# Side-chain choices in a minibinder against a SocA-like Panacea domain

Target, an antitoxin SocA-like Panacea domain-containing protein from Bacteroidales: MNKIFAFDYMLSLFEQWYKEEGKESMNFQNCSKLSVLKLLFLTAAPKREGARDLLDVFNNFHALPYGPVESDIYNAIQDNRLPSYIVTERSIIKKENVILPYRIEDYTQVKDAVNTLKEKNEHLILLNAFSLVEITHKWESWRQSITFARLMEMSSYKMTIESIRNDRNKYFE

Starting minibinder, 77 residues: MKDEDYKLFLKLMKKIRKARDKMVKEGEKLTKKEIKEYKRTARKINNLFIKYYAPEINKYRDEFHEILQLVLDQFNQ

This is the structural model for those sequences.
């Protein structure tokens, strides 16, 4: 799986999820970069000990003050490299007339991960970015990395795949 | 986990406990030199936690994190 295409497809699944759960007055296009970056972490992480995850694809998470960030996806957003979306600080703009450069049939693991996340907390898609950040702050893998970064006077620190997989408690609320 | 790494881990944990004891039991602040030595030691411990997600060292994670936070709190004063 290509990392950028996996996230592009994931955003489409988030959009569908938002439509299923949201009220008429709520619009996925008003979601923020921060929100979808937190949802990416919660989608990619294992939902229980030993469960399948997307961390072999999304393998570059760093602990930052506002929670885990996949640095390659952050850069792809900043450089406008997503096929189907423009993601800004305050909005997600769906591009018109896109011919997908990937087949969704090759990305079924992304759909499975999003569906498993829905089963954990169907209302997660409606939470504001601040609430999503607070959920990610509960993860020991984030807390240990950010504490270490702060002591070493670094702006961020790598969250290893092993630390995320082996986090003793996995929080989705 | 390799035996030599486990022995190193225990030695490094003893070193950071000395920093905690100075701060908590003796009521003294760490000097700049002691903070620098603590940072070096903590980096080595953290690298071992990253290299090995092993039961024999995982039981020390809470203690390590608590000491990290204690030193960070002094550092930010």
């Amino acid at each position: 799986m290509n990392k950028i295409f996996a996230f592009d497809y994931m955003l489409s699944l988030f959009e569908q999820w938002y439509k299923e759960e949201g009220k008429e007055s709520m619009n996925f296009q008003n979601c923020s970069k921060l929100s979808v970056l937190k949802l990416l972490f919660l989608t990619a992480a294992p939902k229980r000990e030993g469960a399948r995850d997307l961390l072999d694809v999304f393998n570059n998470f760093h602990a930052l003050p506002y929670g885990p960030v996949e640095s390659d996806i952050y850069n792809a957003i900043q450089d406008n490299r997503l096929p189907s979306y423009i993601v800004t600080e305050r909005s997600i703009i769906k591009k018109e007339n896109v011919i997908l450069p990937y087949r969704i049939e090759d990305y079924t693991q992304v759909k499975d991960a999003v569906n498993t996340l829905k089963e954990k907390n169907e209302h997660l898609i409606l939470l504001n970015a601040f609430s999503l950040v607070e959920i990610t702050h509960k993860w020991e893998s984030w807390r240990q990395s950010i504490t270490f970064a702060r002591l070493m006077e670094m702006s961020s620190y790598k969250m290893t795949i092993e630390s995320i997989r082996n986090d003793r408690n996995k929080y989705f609320e | 986990m390799k035996d030599e790494d486990y022995k190193l881990f225990l030695k490094l944990m003893k070193k950071i406990r000395k920093a905690r004891d100075k701060m908590v039991k003796e009521g003294e602040k760490l000097t700049k030199k002691e903070i620098k030595e603590y940072k070096r030691t903590a980096r080595k411990i953290n690298n071992l936690f990253i290299k090995y997600y092993a039961p024999e060292i995982n039981k020390y994670r809470d203690e390590f994190h608590e000491i990290l936070q204690l030193v960070l709190d002094q550092f930010n004063q």

The site lies near the C-terminal end of the target sequence. One helix presents a hydrophobic patch of F148, L151 and M152 beside the polar Q144 and T147. A loop carrying E153 and Y157 follows, then E162, N166 and R168. The binder meets this surface with helix 2 (Y38, K39, N46), helix 3 (R61, D62, H65, L68, L72, F75) and Y53 in the loop between them.

All structures and binding effects here are computed rather than measured, so they may be mistaken. Each design is built on the running best and compared with it.

## Around target L151

The first design makes the substitution K39S in helix 2. Binder K39 lies against target L151 and M152, hydrogen bonds to the L151 backbone and forms a salt bridge with E153. The change is expected to reduce affinity. No reliable complex emerges, plausibly because serine has neither the reach nor the charge for those interactions.

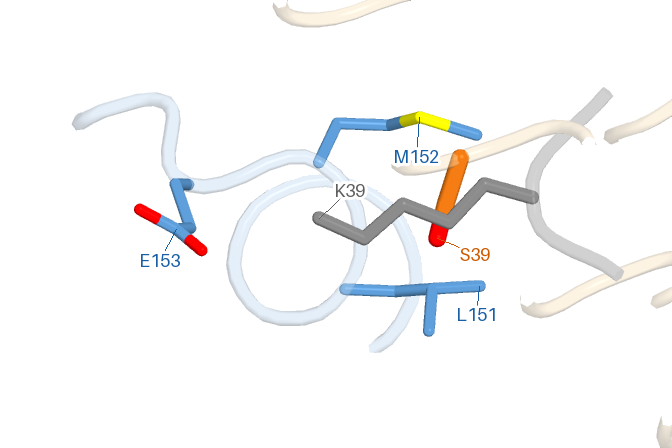
K39S beside target L151, M152 and E153, with the old side chain in gray, the new one in orange and target residues in blue. Here and below, any dashes link polar atoms that lie close in one sampled model; some don't hold up in repeat predictions, and the text doesn't count them.

K39F puts an aromatic ring in place of the same lysine, next to target L151, M152 and E153. Affinity is expected to fall, and the binder's placement is uncertain. Phenylalanine offers ample nonpolar surface, so the result suggests that lysine's charged tip or its flexibility matters.

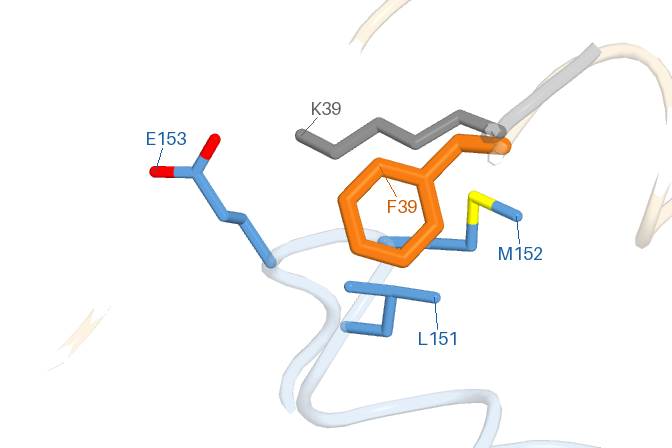
K39F laid onto the earlier pose, with target L151, M152 and E153.

On helix 3, L72Y replaces a leucine that rests on target R150 and L151. This is expected to reduce affinity. There is no dependable pose to inspect, although a rigid, larger tyrosine may fit poorly in the leucine's space.

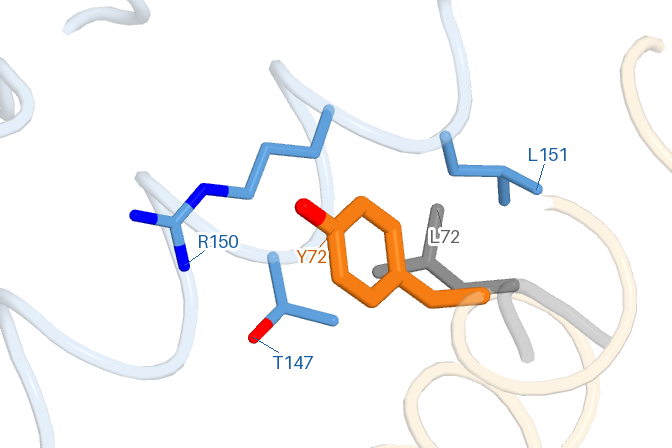
L72Y with target T147, R150 and L151.

## The polar flank and the hydrophobic patch

R61E reverses the charge of a binder arginine that hydrogen bonds to target Q144. Expected affinity is about the same, and the starting design remains the running best. The binder adopts a different pose, in which E61 forms a salt bridge with target K158. One polar interaction may be compensating for another, but the shift complicates the comparison.

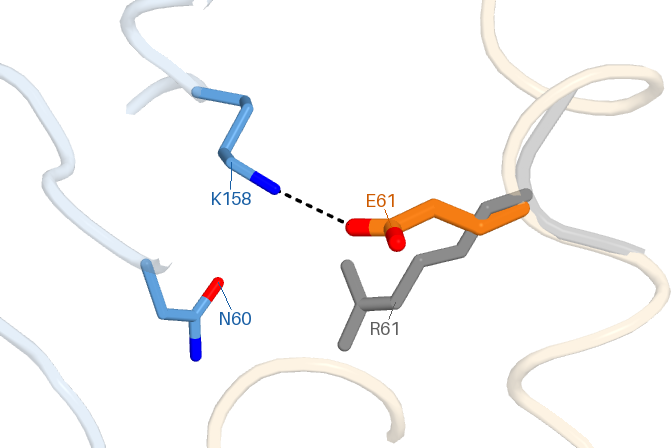
R61E with the old binder laid onto the new pose, showing target N60 and K158.

The next design combines D62G and L72M. Binder D62 pairs with target R168 while sitting near the like-charged E140, and L72 contacts target R150 and L151. Together the substitutions are expected to reduce affinity. The complex cannot be placed with confidence. Glycine gives up the charge and tends to loosen helices, but either change could be responsible.

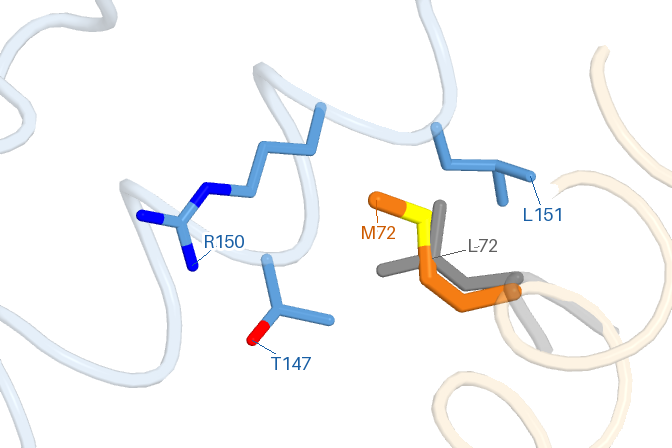
L72M laid onto the earlier pose, with target T147, R150 and L151.

A42G and L68F alter both helices at once. Binder A42 only grazes target F148 and M152, while L68 sits against T147. The expected effect is reduced affinity, with no trustworthy pose. A less stable helix 2 and crowding by the new ring are both possible, and this design cannot separate them.

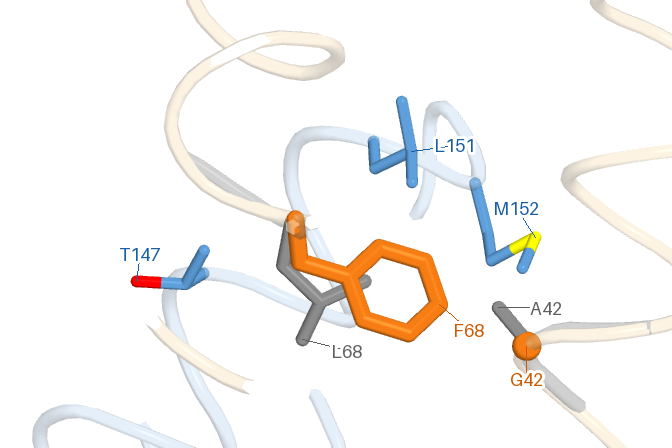
L68F and A42G laid onto the earlier pose, with target T147, L151 and M152.

K39A trims the lysine that reaches target L151, M152 and E153 to a methyl group. It is expected to reduce affinity, and the binding geometry is unresolved. Alanine suits helices well, so the common thread with serine and phenylalanine is probably the loss of a long, positive side chain.

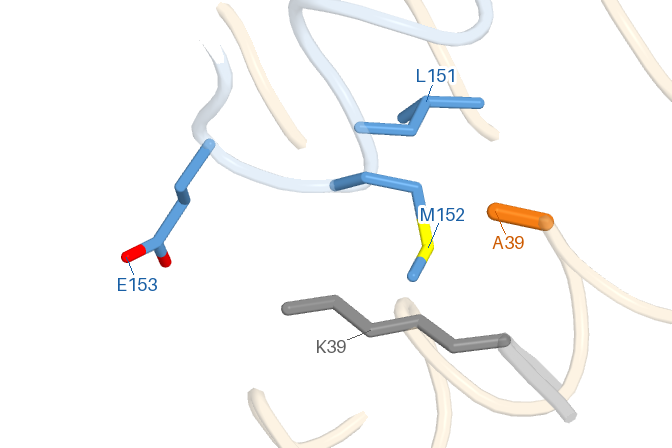
K39A with target L151, M152 and E153.

## Around target F148 and Q144

N46Q adds a methylene to a helix 2 amide that lies on target F148. This is expected to enhance affinity greatly, and the design becomes the running best. Q46 keeps the F148 contact and also reaches target Y157. The extra length likely lets it span both aromatic rings while staying polar at its tip. N46Q is carried forward.

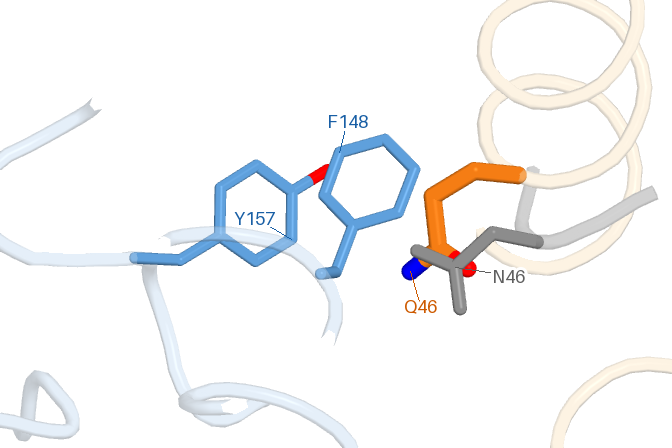
N46Q with target F148 and Y157.

H65L swaps the binder histidine resting on target Q144 for a purely nonpolar residue. A large reduction in affinity is expected. L65 lies against target R143 and T147 instead, binder Q69 loses its hydrogen bond to T147, and binder F75 leaves L151. Other contacts appear: binder R43 with target F148, I50 with Y157, and a hydrogen bond from Q46 to Q144. These apparently fail to make up for disturbing helix 3, where histidine may better suit the polar surroundings.

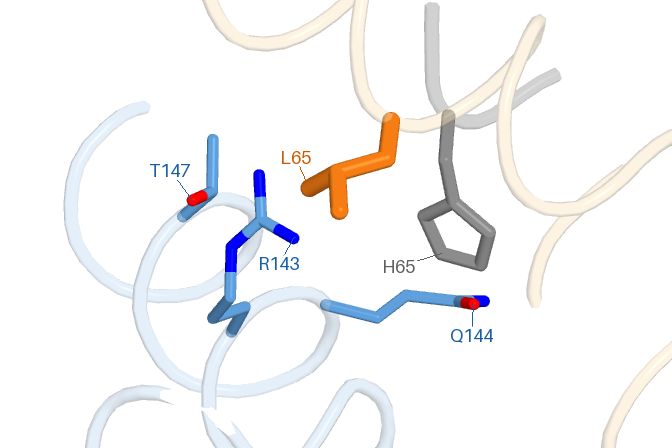
H65L with target R143, Q144 and T147.

R43K exchanges one positive residue for another at a helix 2 position touching target M152. Affinity is expected to stay about level, so R43 is retained. Lysine makes the same contact, which suggests that either long side chain can cover the methionine.

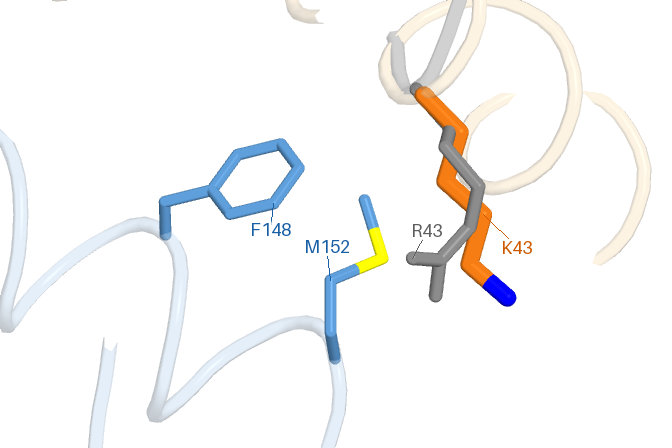
R43K with target F148 and M152.

## The binder loop and its neighboring helices

Y53N comes paired with L72M. In the running best, binder Y53 lies on target E162 and N166 and hydrogen bonds to the latter, while L72 touches T147, R150 and L151. The pair is expected to reduce affinity sharply. No convincing complex is obtained. Losing the tyrosine ring is a plausible cause, but L72M is not tested alone and may contribute.

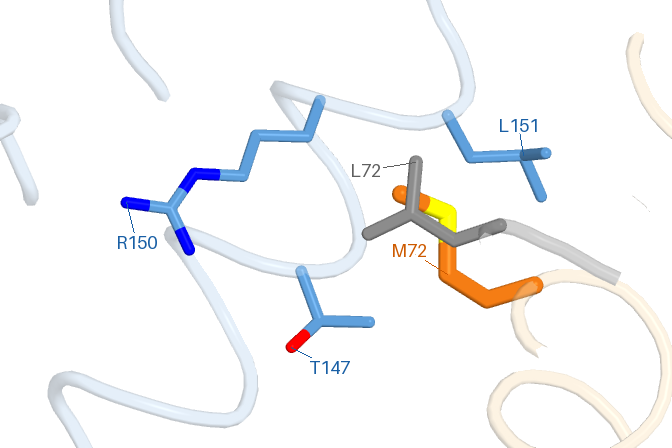
L72M with target T147, R150 and L151.

Another design joins A42E with L68M. Binder A42 sits at the edge of target F148 and M152, and L68 now contacts F148. Expected affinity drops steeply, and the pose is too uncertain to read. Glutamate may be forcing a charge against the hydrophobic patch, though its effect cannot be separated from the methionine's.

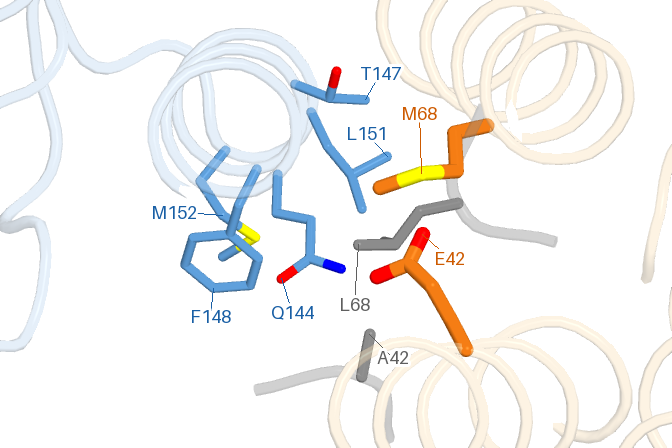
L68M and A42E with target Q144, T147, F148, L151 and M152.

Y53R changes only the loop tyrosine that contacts target E162 and N166. It is expected to reduce affinity greatly. Arginine still touches E162, but both the packing and the hydrogen bond with N166 disappear. A positive charge near the glutamate seems a poor substitute for the tyrosine's fit against N166.

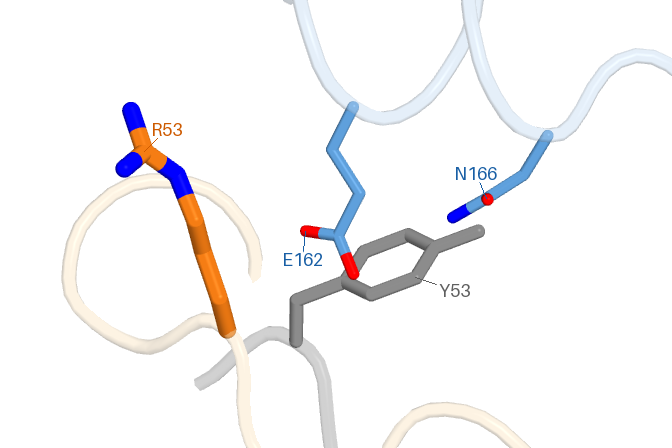
Y53R with target E162 and N166.

Q46F and D62E replace the binder glutamine spanning target F148 and Y157 and the aspartate paired with target R168. The combination is expected to reduce affinity by a wide margin. It yields no reliable pose. Phenylalanine could be too bulky beside the target's rings, or the longer acid could misalign the salt bridge, so neither takes the blame alone.

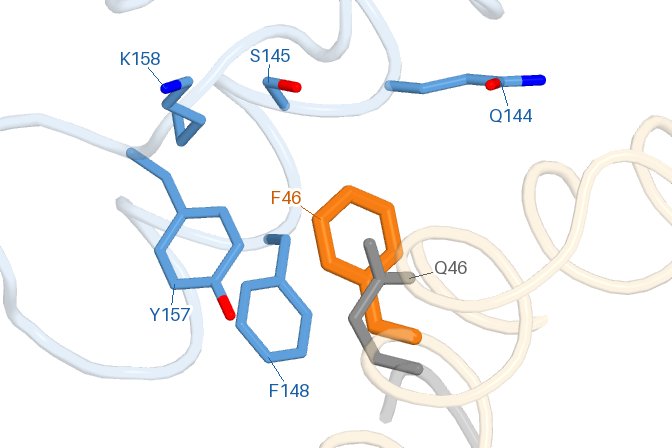
Q46F with target Q144, S145, F148, Y157 and K158.

## Facing target Y157

I50D puts an acid in place of a helix 2 isoleucine that only brushes target Y157 and T160. The substitution is expected to enhance affinity, and it joins N46Q in the running best. D50 both rests against Y157 and hydrogen bonds to it, and binder R43 gains contact with target F148. A carboxylate is a good acceptor for a tyrosine hydroxyl, so the likely benefit is a specific polar interaction where there was only a marginal nonpolar one.

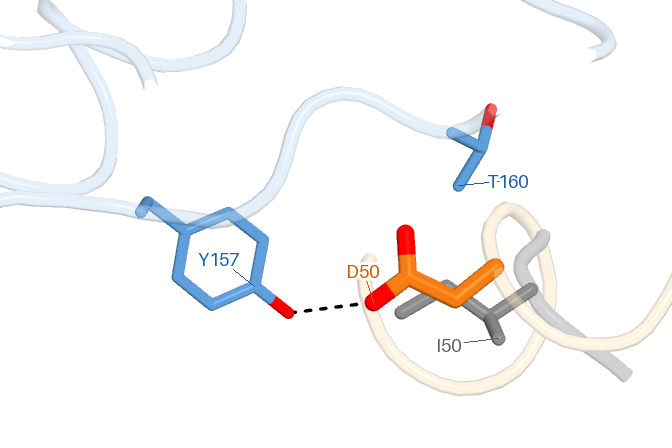
I50D with target Y157 and T160.

## Along helix 3 and the adjoining loop

L68N and F75M are made together. Binder L68 contacts target F148, and F75 lies on L151 and E153. This design is expected to enhance affinity, so both substitutions pass into the running best. N68 now sits against L151, while M75 makes only light contact with L151 and E153.

The surrounding contacts rearrange. Binder D62 gains a hydrogen bond to target Q144, F64 meets F148, and H65 meets T147. Meanwhile binder K39 loses its hydrogen bond to the L151 backbone, and L72 moves off T147 and L151. The benefit may come from closer seating of the early part of helix 3, and it cannot be assigned to either substitution separately.

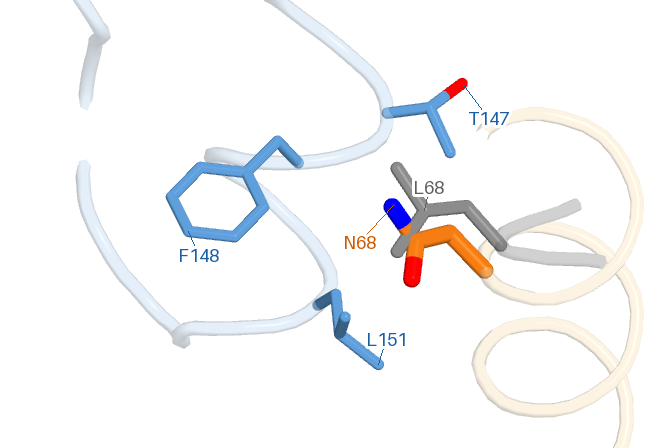
L68N with target T147, F148 and L151.

R61L removes the charge from a binder residue that by now only skims target Q144. Affinity is expected to decline. Leucine touches Q144 just as lightly, so the contacts do not explain the result. Since glutamate is tolerated here in the starting design, the position may simply prefer a polar side chain.

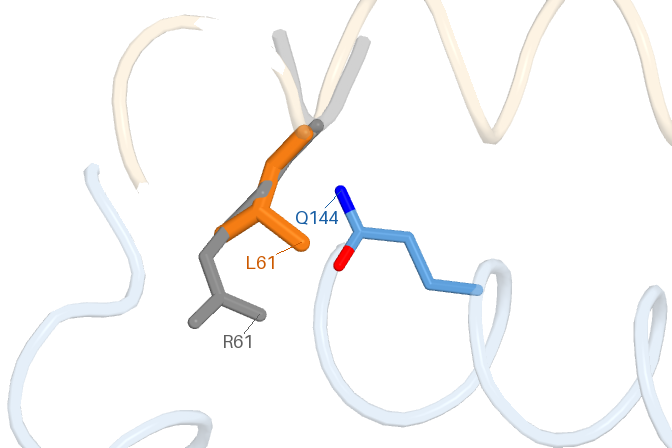
R61L with target Q144.

Y53R is combined with D62A. Binder Y53 rests on target E162 and N166, and D62 hydrogen bonds to Q144 and forms a salt bridge with R168. The two changes are expected to reduce affinity, leaving the running best in place. R53 ends up near the similarly charged target R165, and A62 scarcely reaches Q144. Binder H65 gains contact with target R143, and L72 with T147, but repulsion and the lost interactions probably outweigh these.

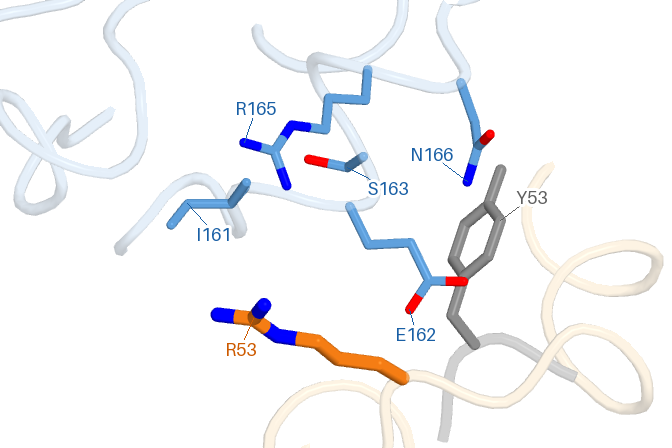
Y53R with target I161, E162, S163, R165 and N166.

## The interface as a whole

The best design overall carries N46Q, I50D, L68N and F75M, which together are expected to enhance affinity greatly over the start.

Its sequence: MKDEDYKLFLKLMKKIRKARDKMVKEGEKLTKKEIKEYKRTARKIQNLFDKYYAPEINKYRDEFHEINQLVLDQMNQ

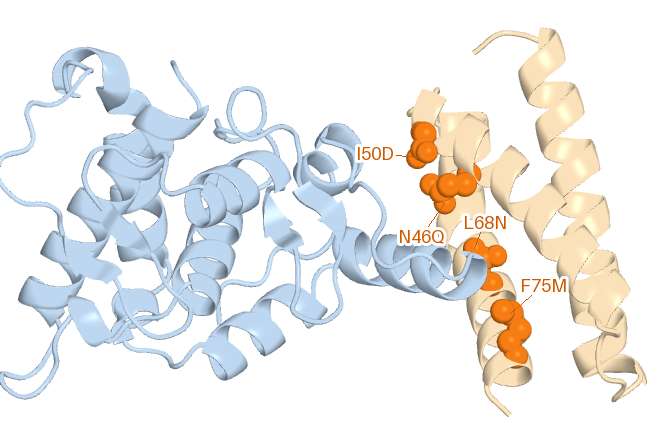
The whole final complex, with the target in pale blue, the binder in pale orange and the side chains that differ from the start as orange spheres.

The predictions favor a binder that covers target F148, L151 and M152 and supplies polar partners around that patch. On helix 2, they favor lysine at 39, long enough to cross L151 and M152 and pair with E153, with Y38 also lying on L151. Glutamine at 46 spans F148 and Y157, and aspartate at 50 hydrogen bonds to Y157. These two have the clearest support, since each is predicted to enhance affinity as a single substitution. Position 43 accepts arginine or lysine.

In the loop, the predictions favor tyrosine at 53 against target E162 and N166. On helix 3, they favor aspartate at 62 for Q144 and R168, histidine at 65 beside Q144 and T147, and leucine at 72 against R150. Asparagine at 68 and methionine at 75 are supported only as a pair. Binder F64, Q69 and V71 complete the modelled interface, though none is varied.

The single substitutions predicted to cost affinity are small or aromatic residues at 39, arginine at 53, leucine at 61 or 65, and tyrosine at 72. Glycine or glutamate at 42, phenylalanine at 46, phenylalanine or methionine at 68, methionine at 72 and replacements for D62 also warrant caution, although the evidence against them comes only from paired changes.